# Reading a nanobody interface on a CopG-domain protein, position by position

The target is a ribbon-helix-helix protein CopG domain-containing protein from Desulfuromonadia; proteins of this family are typically small DNA binders. The sequence used here may be one domain of it.

Target sequence: MGKPVSVNPKPTVISVRVTDDQMEEIRRLMEKKKMSASDIMREAFRSFMENAEQSRMDAIRAAALKYSEARGT

The binder is a nanobody, a single antibody domain that makes most of its contacts through three loops, CDR1 to CDR3.

Starting design: QVQLVESGGGLAKPGGSLRLSCVATGTIYRIIFMGWYRQAPGKDRELVAEISSSGRTTYADSVKGRFTISRDDAKNAVYLQMSDLKSEDTAVYYCNIDVVVGVGGSLRFRDYWGQGTRVTVSS

This is the structural model for those sequences.
């Protein structure tokens, strides 16, 4: 058996349960964009990561001005 | 409640330029895609251009090289720079966004549409 794939841009899997209504919404977007459910979820995740970065920057700034507990975040 | 405010439409001559703007306001969590559709009289609504949150763009073949889409996430705005306009570009242009919202701890995928801005290209 040869080496494992030397490049795997998506080595980690995240799974979510969705309701039938959520799946229908995802399916409509899949058809509208000609994208897979995974691609749509990655676009949504990227959008969250951009907001999380802004929130982290705000939290760092707030902690610098006053005491802030970084408990488990 | 999300509202889309479109502007920049109007009358142009062939070869001219227009810049469409659309600003999304209201409770908006995450915008995944922003884009423009158009509907000419007697035709179905068609995608003109869209841009994802990662900046990836898609253009209708009929507008490639003439139209440029961009977004400003700080303003929740999307723009369409229209150059080298042709009579076949005459249509109502609709801003559209696709969003992810949290509702009762669940993710929901929704879209919103502007009311449309008229673009007329005539000699």
């Amino acid at each position: 058996m040869g080496k494992p794939v030397s490049v795997n841009p998506k080595p980690t899997v995240i799974s979510v349960r969705v309701t039938d209504d959520q799946m229908e919404e995802i399916r409509r977007l899949m058809e509208k964009k000609k994208m897979s459910a995974s691609d749509i979820m990655r676009e949504a995740f990227r959008s969250f990561m951009e907001n999380a970065e802004q929130s982290r920057m705000d939290a760092i700034r707030a902690a610098a001005l006053k005491y802030s507990e970084a408990r488990g975040t | 409640q999300v509202q889309l405010v479109e502007s920049g439409g109007g009358l142009a001559k062939p070869g001219g330029s227009l810049r469409l703007s659309c600003v999304a306001t209201g409770t908006i969590y995450r915008i995944i895609f922003m884009g423009w559709y158009r509907q000419a009289p007697g035709k179905d609504r068609e995608l003109v251009a869209e841009i994802s949150s990662s900046g990836r763009t898609t253009y209708a073949d009929s507008v490639k090289g003439r139209f440029t889409i961009s977004r400003d996430d700080a303003k929740n705005a999307v723009y369409l720079q229209m150059s080298d306009l042709k009579s076949e570009d005459t249509a109502v242009y609709y801003c559209n966004i696709d969003v992810v919202v949290g509702v009762g701890g669940s993710l929901r995928f929704r879209d919103y549409w502007g009311q449309g801005t008229r673009v007329t290209v005539s000699s």

Residues are numbered sequentially along each chain. Structures and outcomes alike are computed, not measured: each change in binding reflects how a structure prediction model rates that variant's interface.

The starting nanobody sits across two helical stretches of the target and the loop residue Met35 between them. From CDR3, Phe109 reaches a greasy patch of Ile26, Leu29, Ile40, Met41 and Ala44 on the target. Charges surround it: the binder's Asp98 and Asp111 face the target's lysines, and its Arg108 pairs with the target's Glu25. CDR1 lays Ile32 and Phe33 beside the second helix and the loop, while CDR2 adds polar contacts and a Glu50 salt bridge to the target's Lys33.

Each step below tests one replacement, or several at once, on the reference, meaning the best design so far.

## CDR1 and CDR3 together

Problem: In the reference, Ile32 touches the target's Glu43 and Ala44, and Phe33 touches its Lys33 and Met35. Val99 and Arg110 have no steady target contact. Say we engineered I32L/F33Y/V99A/R110G into the binder. Gain, loss, or no real change in predicted binding?

Solution: Loss, by the prediction, so the reference stays. The model does not settle on a reliable placement, which leaves no new contacts to interpret. With four replacements made together, the cause cannot be assigned.

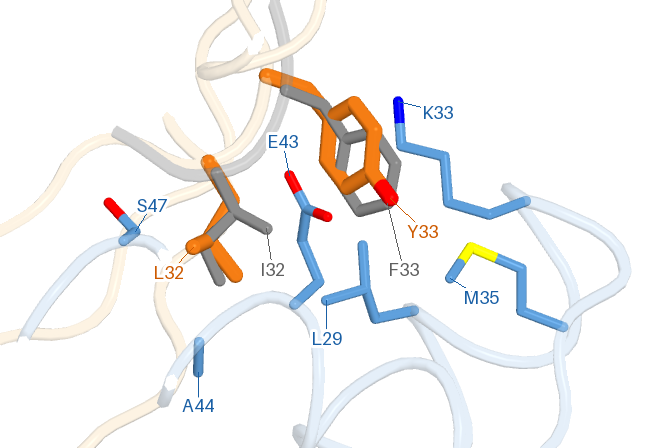
I32L and F33Y in CDR1, old side chains gray and new ones orange, near the target's Leu29, Lys33, Met35, Glu43, Ala44 and Ser47 in blue. In every panel, a dashed line is a polar contact in that particular model; the text follows the consensus of the predictions, so the two can differ.

Problem: Phe33 returns to the test with three other positions. Ser54 touches the target's Arg46, Val100 its Phe48, and Asp111 forms a salt bridge with its Lys32. Good or bad for predicted binding: F33Y/S54M/V100Y/D111F?

Solution: Bad, as modelled, and the reference is unchanged. The placement is again unreliable. D111F removes a negative charge facing a lysine, which may contribute, but nothing here separates it from the other three.

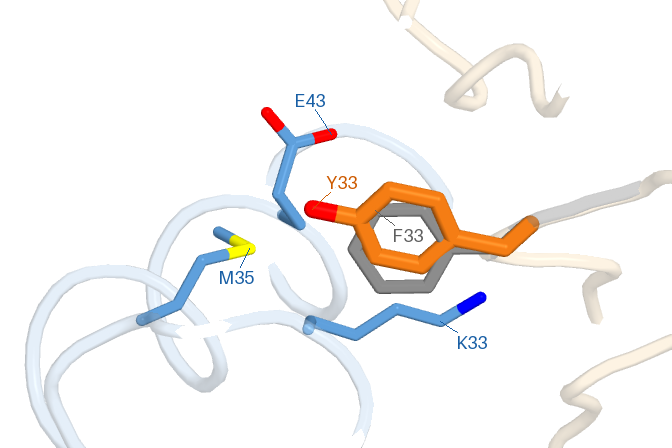
F33Y laid onto the earlier design's pose, with the target's Lys33, Met35 and Glu43.

## The CDR2 edge and the end of CDR3

Problem: Ser52 in CDR2 only grazes the target's Glu43. Could you describe how the S52V variant is predicted to fare compared with the reference?

Solution: It is expected to fare about equally, so the reference stays. Val52 now rests against Glu43, but Ser53 gives up its hydrogen bond to that same residue and bonds to the target's Glu50 instead. Small gains and losses probably offset each other.

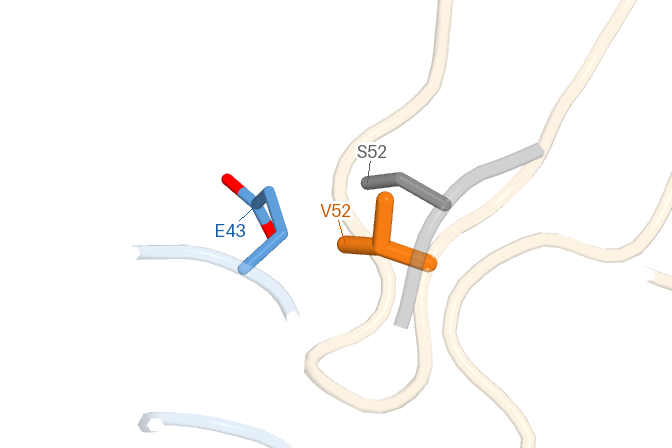
S52V in CDR2, beside the target's Glu43.

Problem: Leu107 in CDR3 lies against the target's Phe48, and its backbone hydrogen-bonds to the target's Gln22. Would you say the L107S variant is a predicted gain or a loss for binding?

Solution: Seemingly a loss, on the model's reading; the reference holds. No dependable pose emerges for Ser107. A likely reason is that a small polar side chain cannot replace leucine's greasy contact with Phe48.

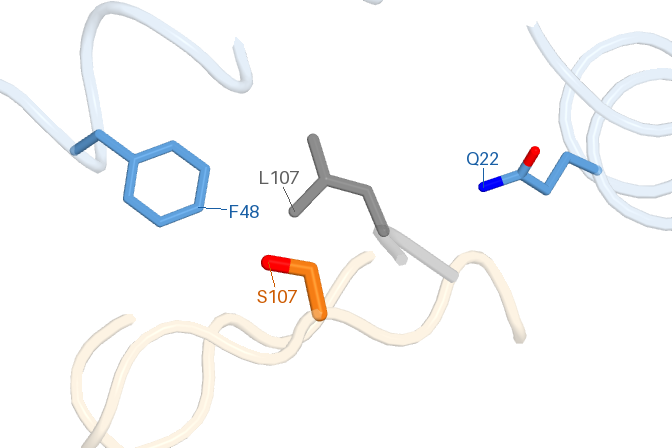
L107S laid onto the earlier design's pose, with the target's Gln22 and Phe48.

## The middle of CDR1

Problem: Ile32 sits against the target's Glu43 and Ala44. Say we engineered I32E into the binder. Predicted gain, loss, or no real change?

Solution: A predicted loss, and the reference is kept. The new side chain has no trustworthy placement. Glutamate would put a negative charge where a greasy side chain sat, close to the target's own Glu43, so repulsion is a plausible cause.

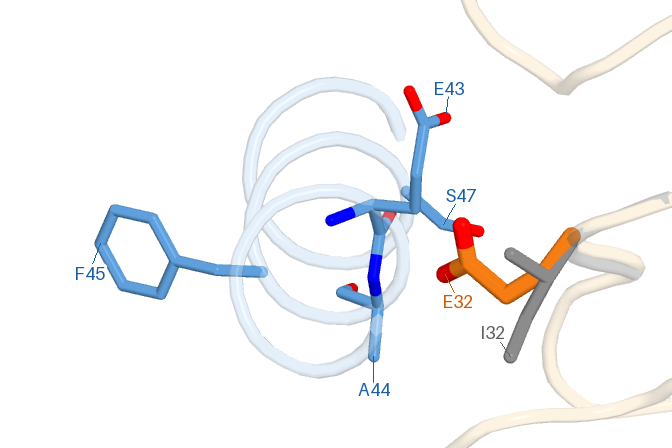
I32E laid onto the earlier design's pose, with the target's Glu43, Ala44, Phe45 and Ser47.

Problem: Next door, Phe33 covers the target's Lys33 and Met35. Good or bad for predicted binding: F33I?

Solution: Bad, according to the model, so the reference remains. The variant's pose is too uncertain to read contacts from. Isoleucine is still greasy, but it is smaller and lacks the flat aromatic ring, which probably leaves this spot less well covered.

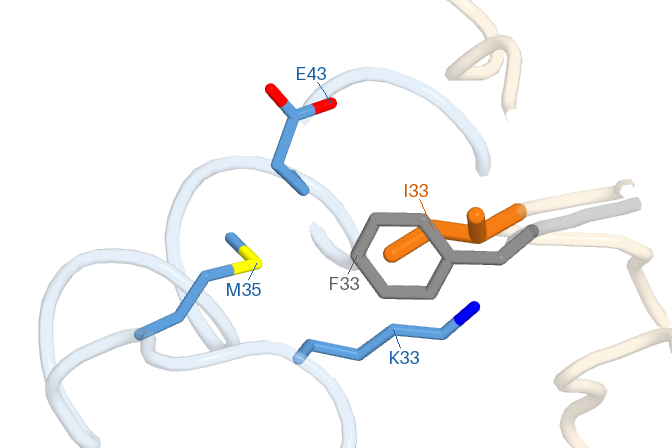
F33I in CDR1, with the target's Lys33, Met35 and Glu43.

Problem: The same Phe33 can also be made larger. How is the F33W variant predicted to fare against the target compared with the reference?

Solution: It is predicted to fare better, and it becomes the new reference. Trp33 keeps Lys33 and Met35 and adds the target's Ile40 and Glu43. The broader aromatic surface likely explains the gain, even though a few contacts elsewhere, such as Val100 on Phe48, drop out.

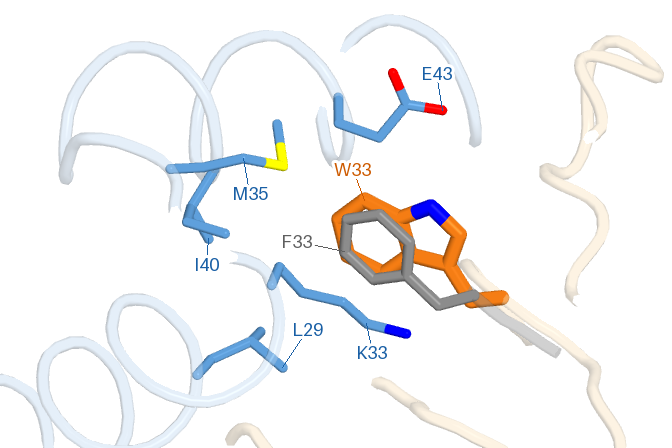
F33W in CDR1, with the target's Leu29, Lys33, Met35, Ile40 and Glu43.

## The acids of CDR3

Problem: Asp111 forms a salt bridge with the target's Lys32. Would you call the D111E variant a predicted gain or a loss for binding?

Solution: Seemingly neither; the model sees a wash, and the reference, with Trp33, stays. Glu111 holds Lys32 and also pairs with the target's Arg28. The charge is conserved, which may be why little changes overall.

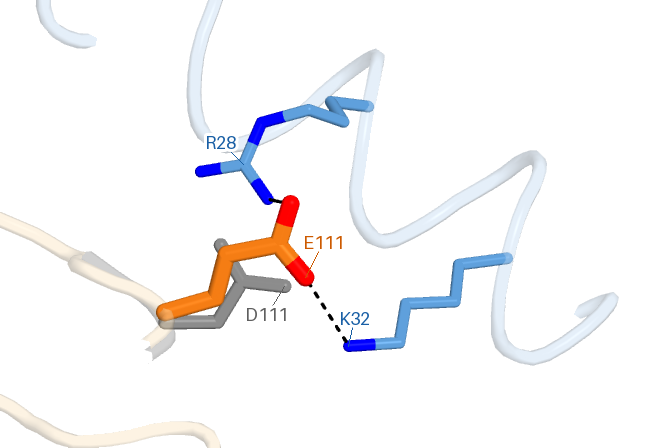
D111E in CDR3, with the target's Arg28 and Lys32.

Problem: Asp98 forms salt bridges with the target's Lys32 and Lys33 and touches Leu29. Say we engineered D98Q into the binder. Gain, loss, or no real change in predicted binding?

Solution: Loss, and a large one by the prediction; the reference stands. The model finds no reliable pose. Glutamine is polar but uncharged, so it cannot form a salt bridge with either lysine, the probable root of the drop.

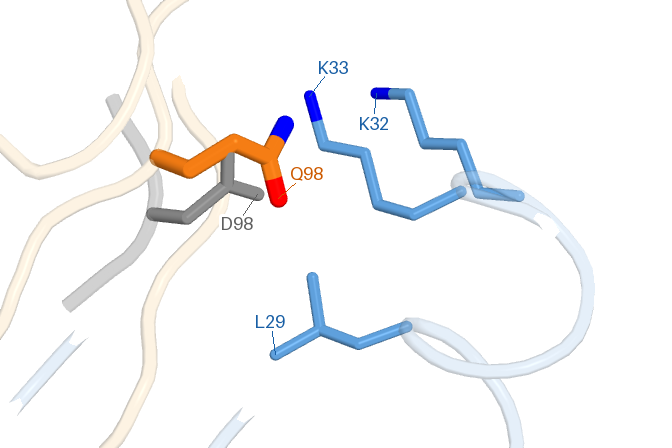
D98Q in CDR3, with the target's Leu29, Lys32 and Lys33.

Problem: Now four positions move together. Arg30 touches the target's Phe48 and Asn51, Trp33 covers Lys33, Met35, Ile40 and Glu43, Val99 has no steady contact, and Arg110 now pairs with the target's Glu25. Good or bad for predicted binding: R30I/W33F/V99A/R110K?

Solution: Neither good nor bad in the model's estimate, so the reference is retained. Phe33 loses Ile40 and Glu43 but meets Leu29, Ile30 gains Ala44 and Ser47, and Lys110 keeps the salt bridge. These effects may cancel, but the combination hides what each replacement does.

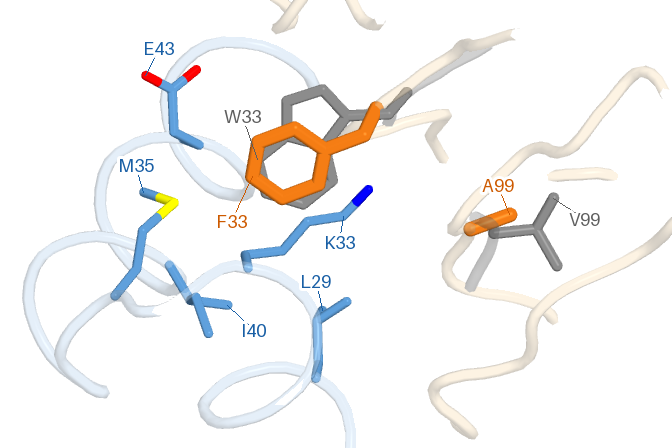
W33F and V99A, with the target's Leu29, Lys33, Met35, Ile40 and Glu43.

## The CDR3 stretch beside Glu25

Problem: Arg108 forms a salt bridge with the target's Glu25 and rests against it. How is the R108D variant predicted to fare compared with the reference?

Solution: It is predicted to fare worse, and the reference is unaltered. No confident placement results. The replacement reverses the charge, so attraction to Glu25 would become repulsion.

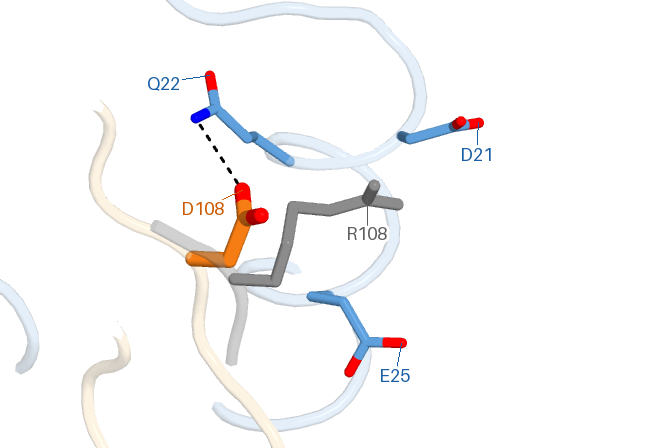
R108D in CDR3, with the target's Asp21, Gln22 and Glu25.

Problem: The same arginine can lose its charge but keep a long side chain. Would you say the R108M variant is a predicted gain or a loss for binding?

Solution: Seemingly a loss, as computed; the reference stays in place. Met108 touches the target's Gln22 but no longer engages Glu25. The missing salt bridge is the likely cost.

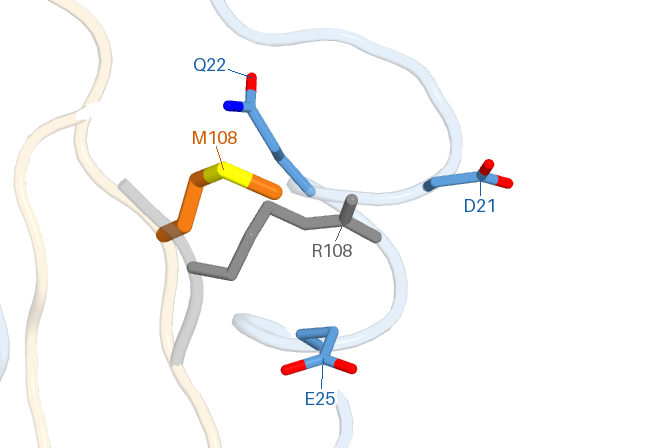
R108M in CDR3, with the target's Asp21, Gln22 and Glu25.

Problem: Arg110 also pairs with Glu25 in the reference. Say we engineered R110W into the binder. Gain, loss, or no real change in predicted binding?

Solution: No real change is predicted, so the reference is kept. Trp110 makes only faint contact with the target's Glu25 and Arg28, while Val100 and Leu107 both touch Phe48. Those contacts may make up for the lost salt bridge.

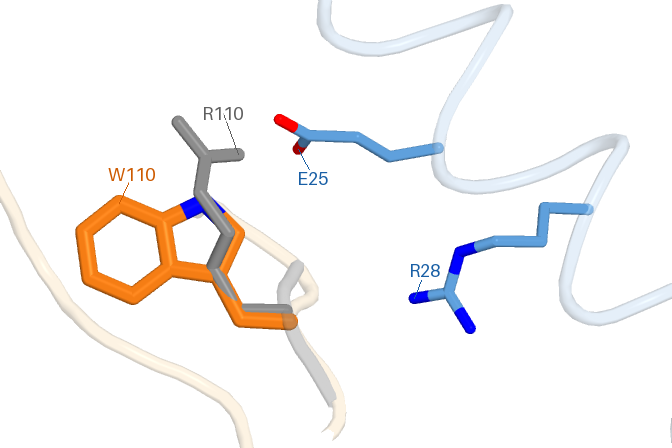
R110W in CDR3, with the target's Glu25 and Arg28.

Problem: Phe109 reaches the target's Ile26, Leu29, Met41 and Ala44, and its backbone hydrogen-bonds to Glu25. Good or bad for predicted binding: F109Y?

Solution: Bad, and by a large predicted margin; the reference holds. The pose is lost to uncertainty. Tyrosine adds a hydroxyl to the ring, and a polar group is probably unwelcome in such a greasy patch.

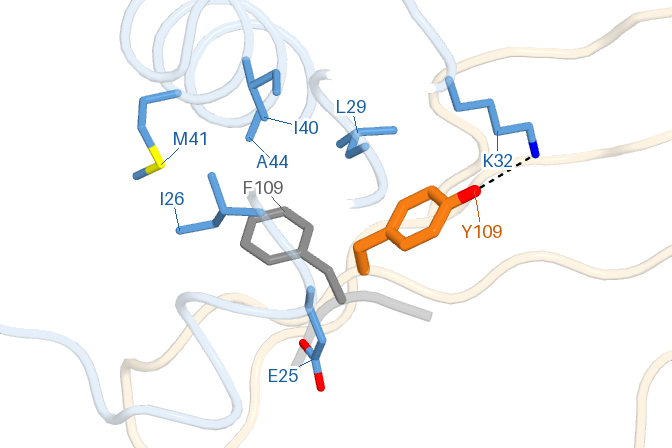
F109Y in CDR3, with the target's Glu25, Ile26, Leu29, Lys32, Ile40, Met41 and Ala44.

## CDR1 along the second helix, and its partners

Problem: Arg30 touches the target's Phe48 and Asn51. How is the R30T variant predicted to fare compared with the reference?

Solution: It is expected to fare better, and it becomes the reference. Thr30 keeps both neighbors, adds contact with Ser47, and hydrogen-bonds to that serine's side chain and backbone. A compact polar side chain seems to suit this polar spot.

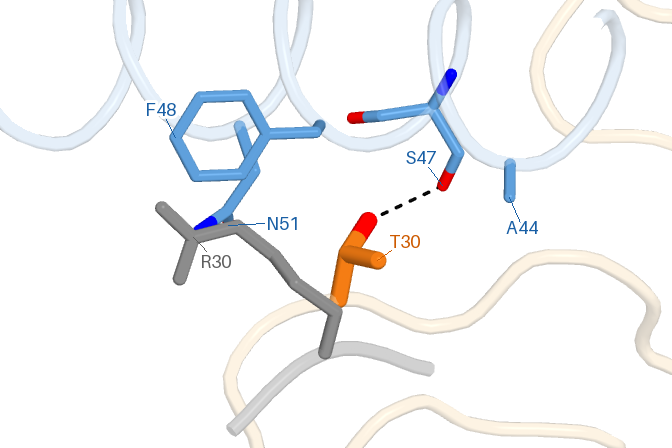
R30T in CDR1, with the target's Ala44, Ser47, Phe48 and Asn51.

Problem: Ile32 now touches the target's Glu43, Ala44 and Ser47. Ser53 contacts Ser47 and hydrogen-bonds to Glu50, Ser54 makes slight contact with Arg46 and Glu50, and Phe109 fills its greasy patch. Is the I32V/S53I/S54N/F109I variant a predicted gain or a loss?

Solution: Seemingly a loss in the prediction, leaving the reference with Thr30 and Trp33. Val32 keeps only Ala44, and Ile109 loses Met41 and Ala44, although Asn54 gains hydrogen bonds to Glu43. Smaller greasy side chains may fill less space, but no single replacement can be blamed.

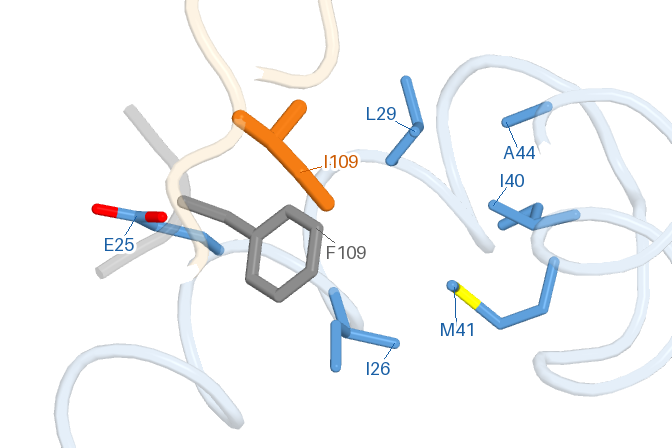
F109I in CDR3, with the target's Glu25, Ile26, Leu29, Ile40, Met41 and Ala44.

Problem: Ile31 hydrogen-bonds to the target's Ser47 through its backbone. Say we engineered I31Y into the binder. Gain, loss, or no real change in predicted binding?

Solution: Loss, the model suggests, so the reference remains. Tyr31 keeps the backbone bond, and the other contacts shift only a little. They do not clearly explain the result.

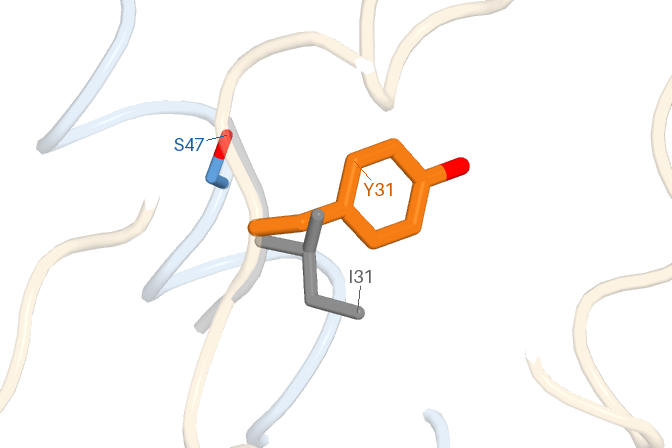
I31Y in CDR1, with the target's Ser47.

Problem: Tyr29 hydrogen-bonds to the target's Asn51 through its backbone. Asp98 pairs with Lys32 and Lys33, Asp111 with Arg28 and Lys32, and Val99 has no steady contact. Good or bad for predicted binding: Y29L/D98E/V99A/D111E?

Solution: Good, by the model's estimate, and this variant becomes the reference. Leu29 keeps the backbone bond. Glu98 trades Lys33 for Arg28 while holding Lys32, and Glu111 adds contact along Arg28. The longer acids may suit this basic patch, but the four replacements share the credit.

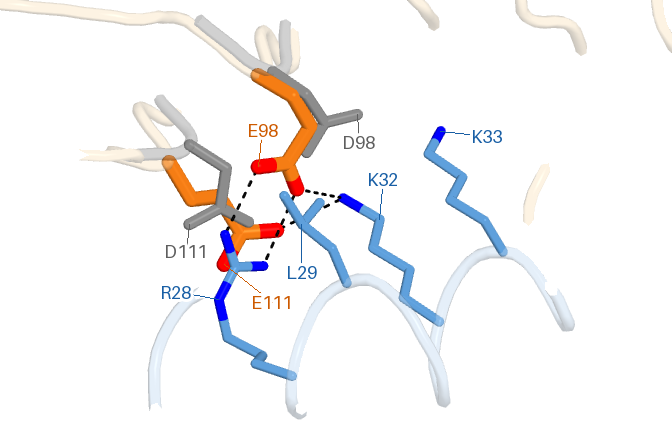
D98E and D111E in CDR3, with the target's Arg28, Leu29, Lys32 and Lys33.

Problem: Ile32 still lies against the target's Glu43, Ala44 and Ser47. How is the I32Q variant predicted to fare compared with the reference?

Solution: It is predicted to fare worse, so the reference is unchanged. Gln32 hydrogen-bonds to Ser47 and to the backbone of Glu43, yet Thr30 and Ile31 lose their bonds to Ser47. Polar contacts gained at 32 apparently do not repay the loss of a greasy side chain and its neighbors' bonds.

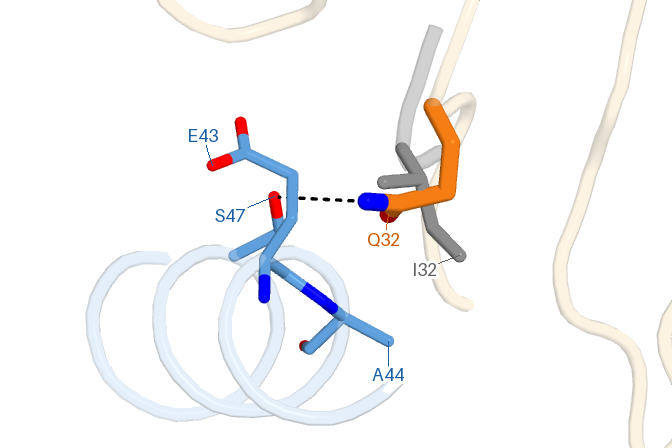
I32Q in CDR1, with the target's Glu43, Ala44 and Ser47.

## The whole interface, and what this target wants

The best design overall carries Y29L/R30T/F33W/D98E/V99A/D111E. It is predicted to bind far better than the start, with moderate confidence in its modelled interface.

Final design: QVQLVESGGGLAKPGGSLRLSCVATGTILTIIWMGWYRQAPGKDRELVAEISSSGRTTYADSVKGRFTISRDDAKNAVYLQMSDLKSEDTAVYYCNIEAVVGVGGSLRFREYWGQGTRVTVSS

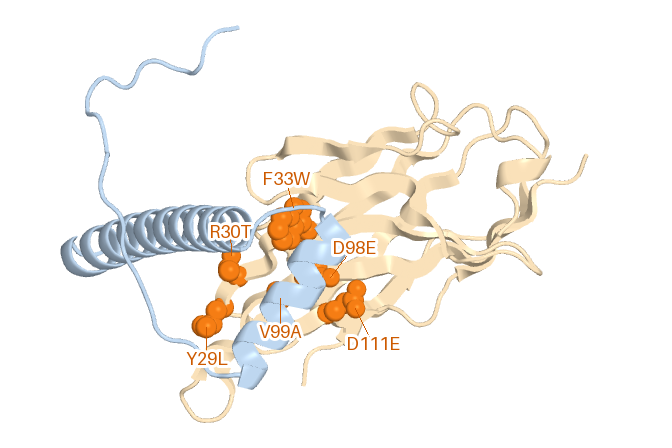
The whole final complex, target pale blue and binder pale orange, with the side chains that differ from the start shown as orange spheres.

The predictions favor a greasy center ringed by matched charges. Phe109 anchors it: tyrosine there is strongly disfavored, and isoleucine appeared only in a losing combination. Position 33 favors a broad aromatic, with tryptophan ahead of phenylalanine and isoleucine behind; tyrosine was tried only alongside other changes. Position 32 favors isoleucine over glutamate or glutamine, while leucine and valine remain unresolved. Leucine is preferred to serine at 107.

Around that center, position 98 needs an acid to face the target's Lys32 and its basic neighbors. Position 111 accepts aspartate or glutamate about equally when tested alone. Position 108 needs a positive charge for the target's Glu25, so acidic or neutral replacements are best avoided. At position 30, small and polar threonine is favored beside Ser47, and tyrosine is disfavored at 31. Positions 52 and 110 look more forgiving, since S52V and R110W each changed little. These are guides to what the model prefers; whether any of these designs binds is still unknown.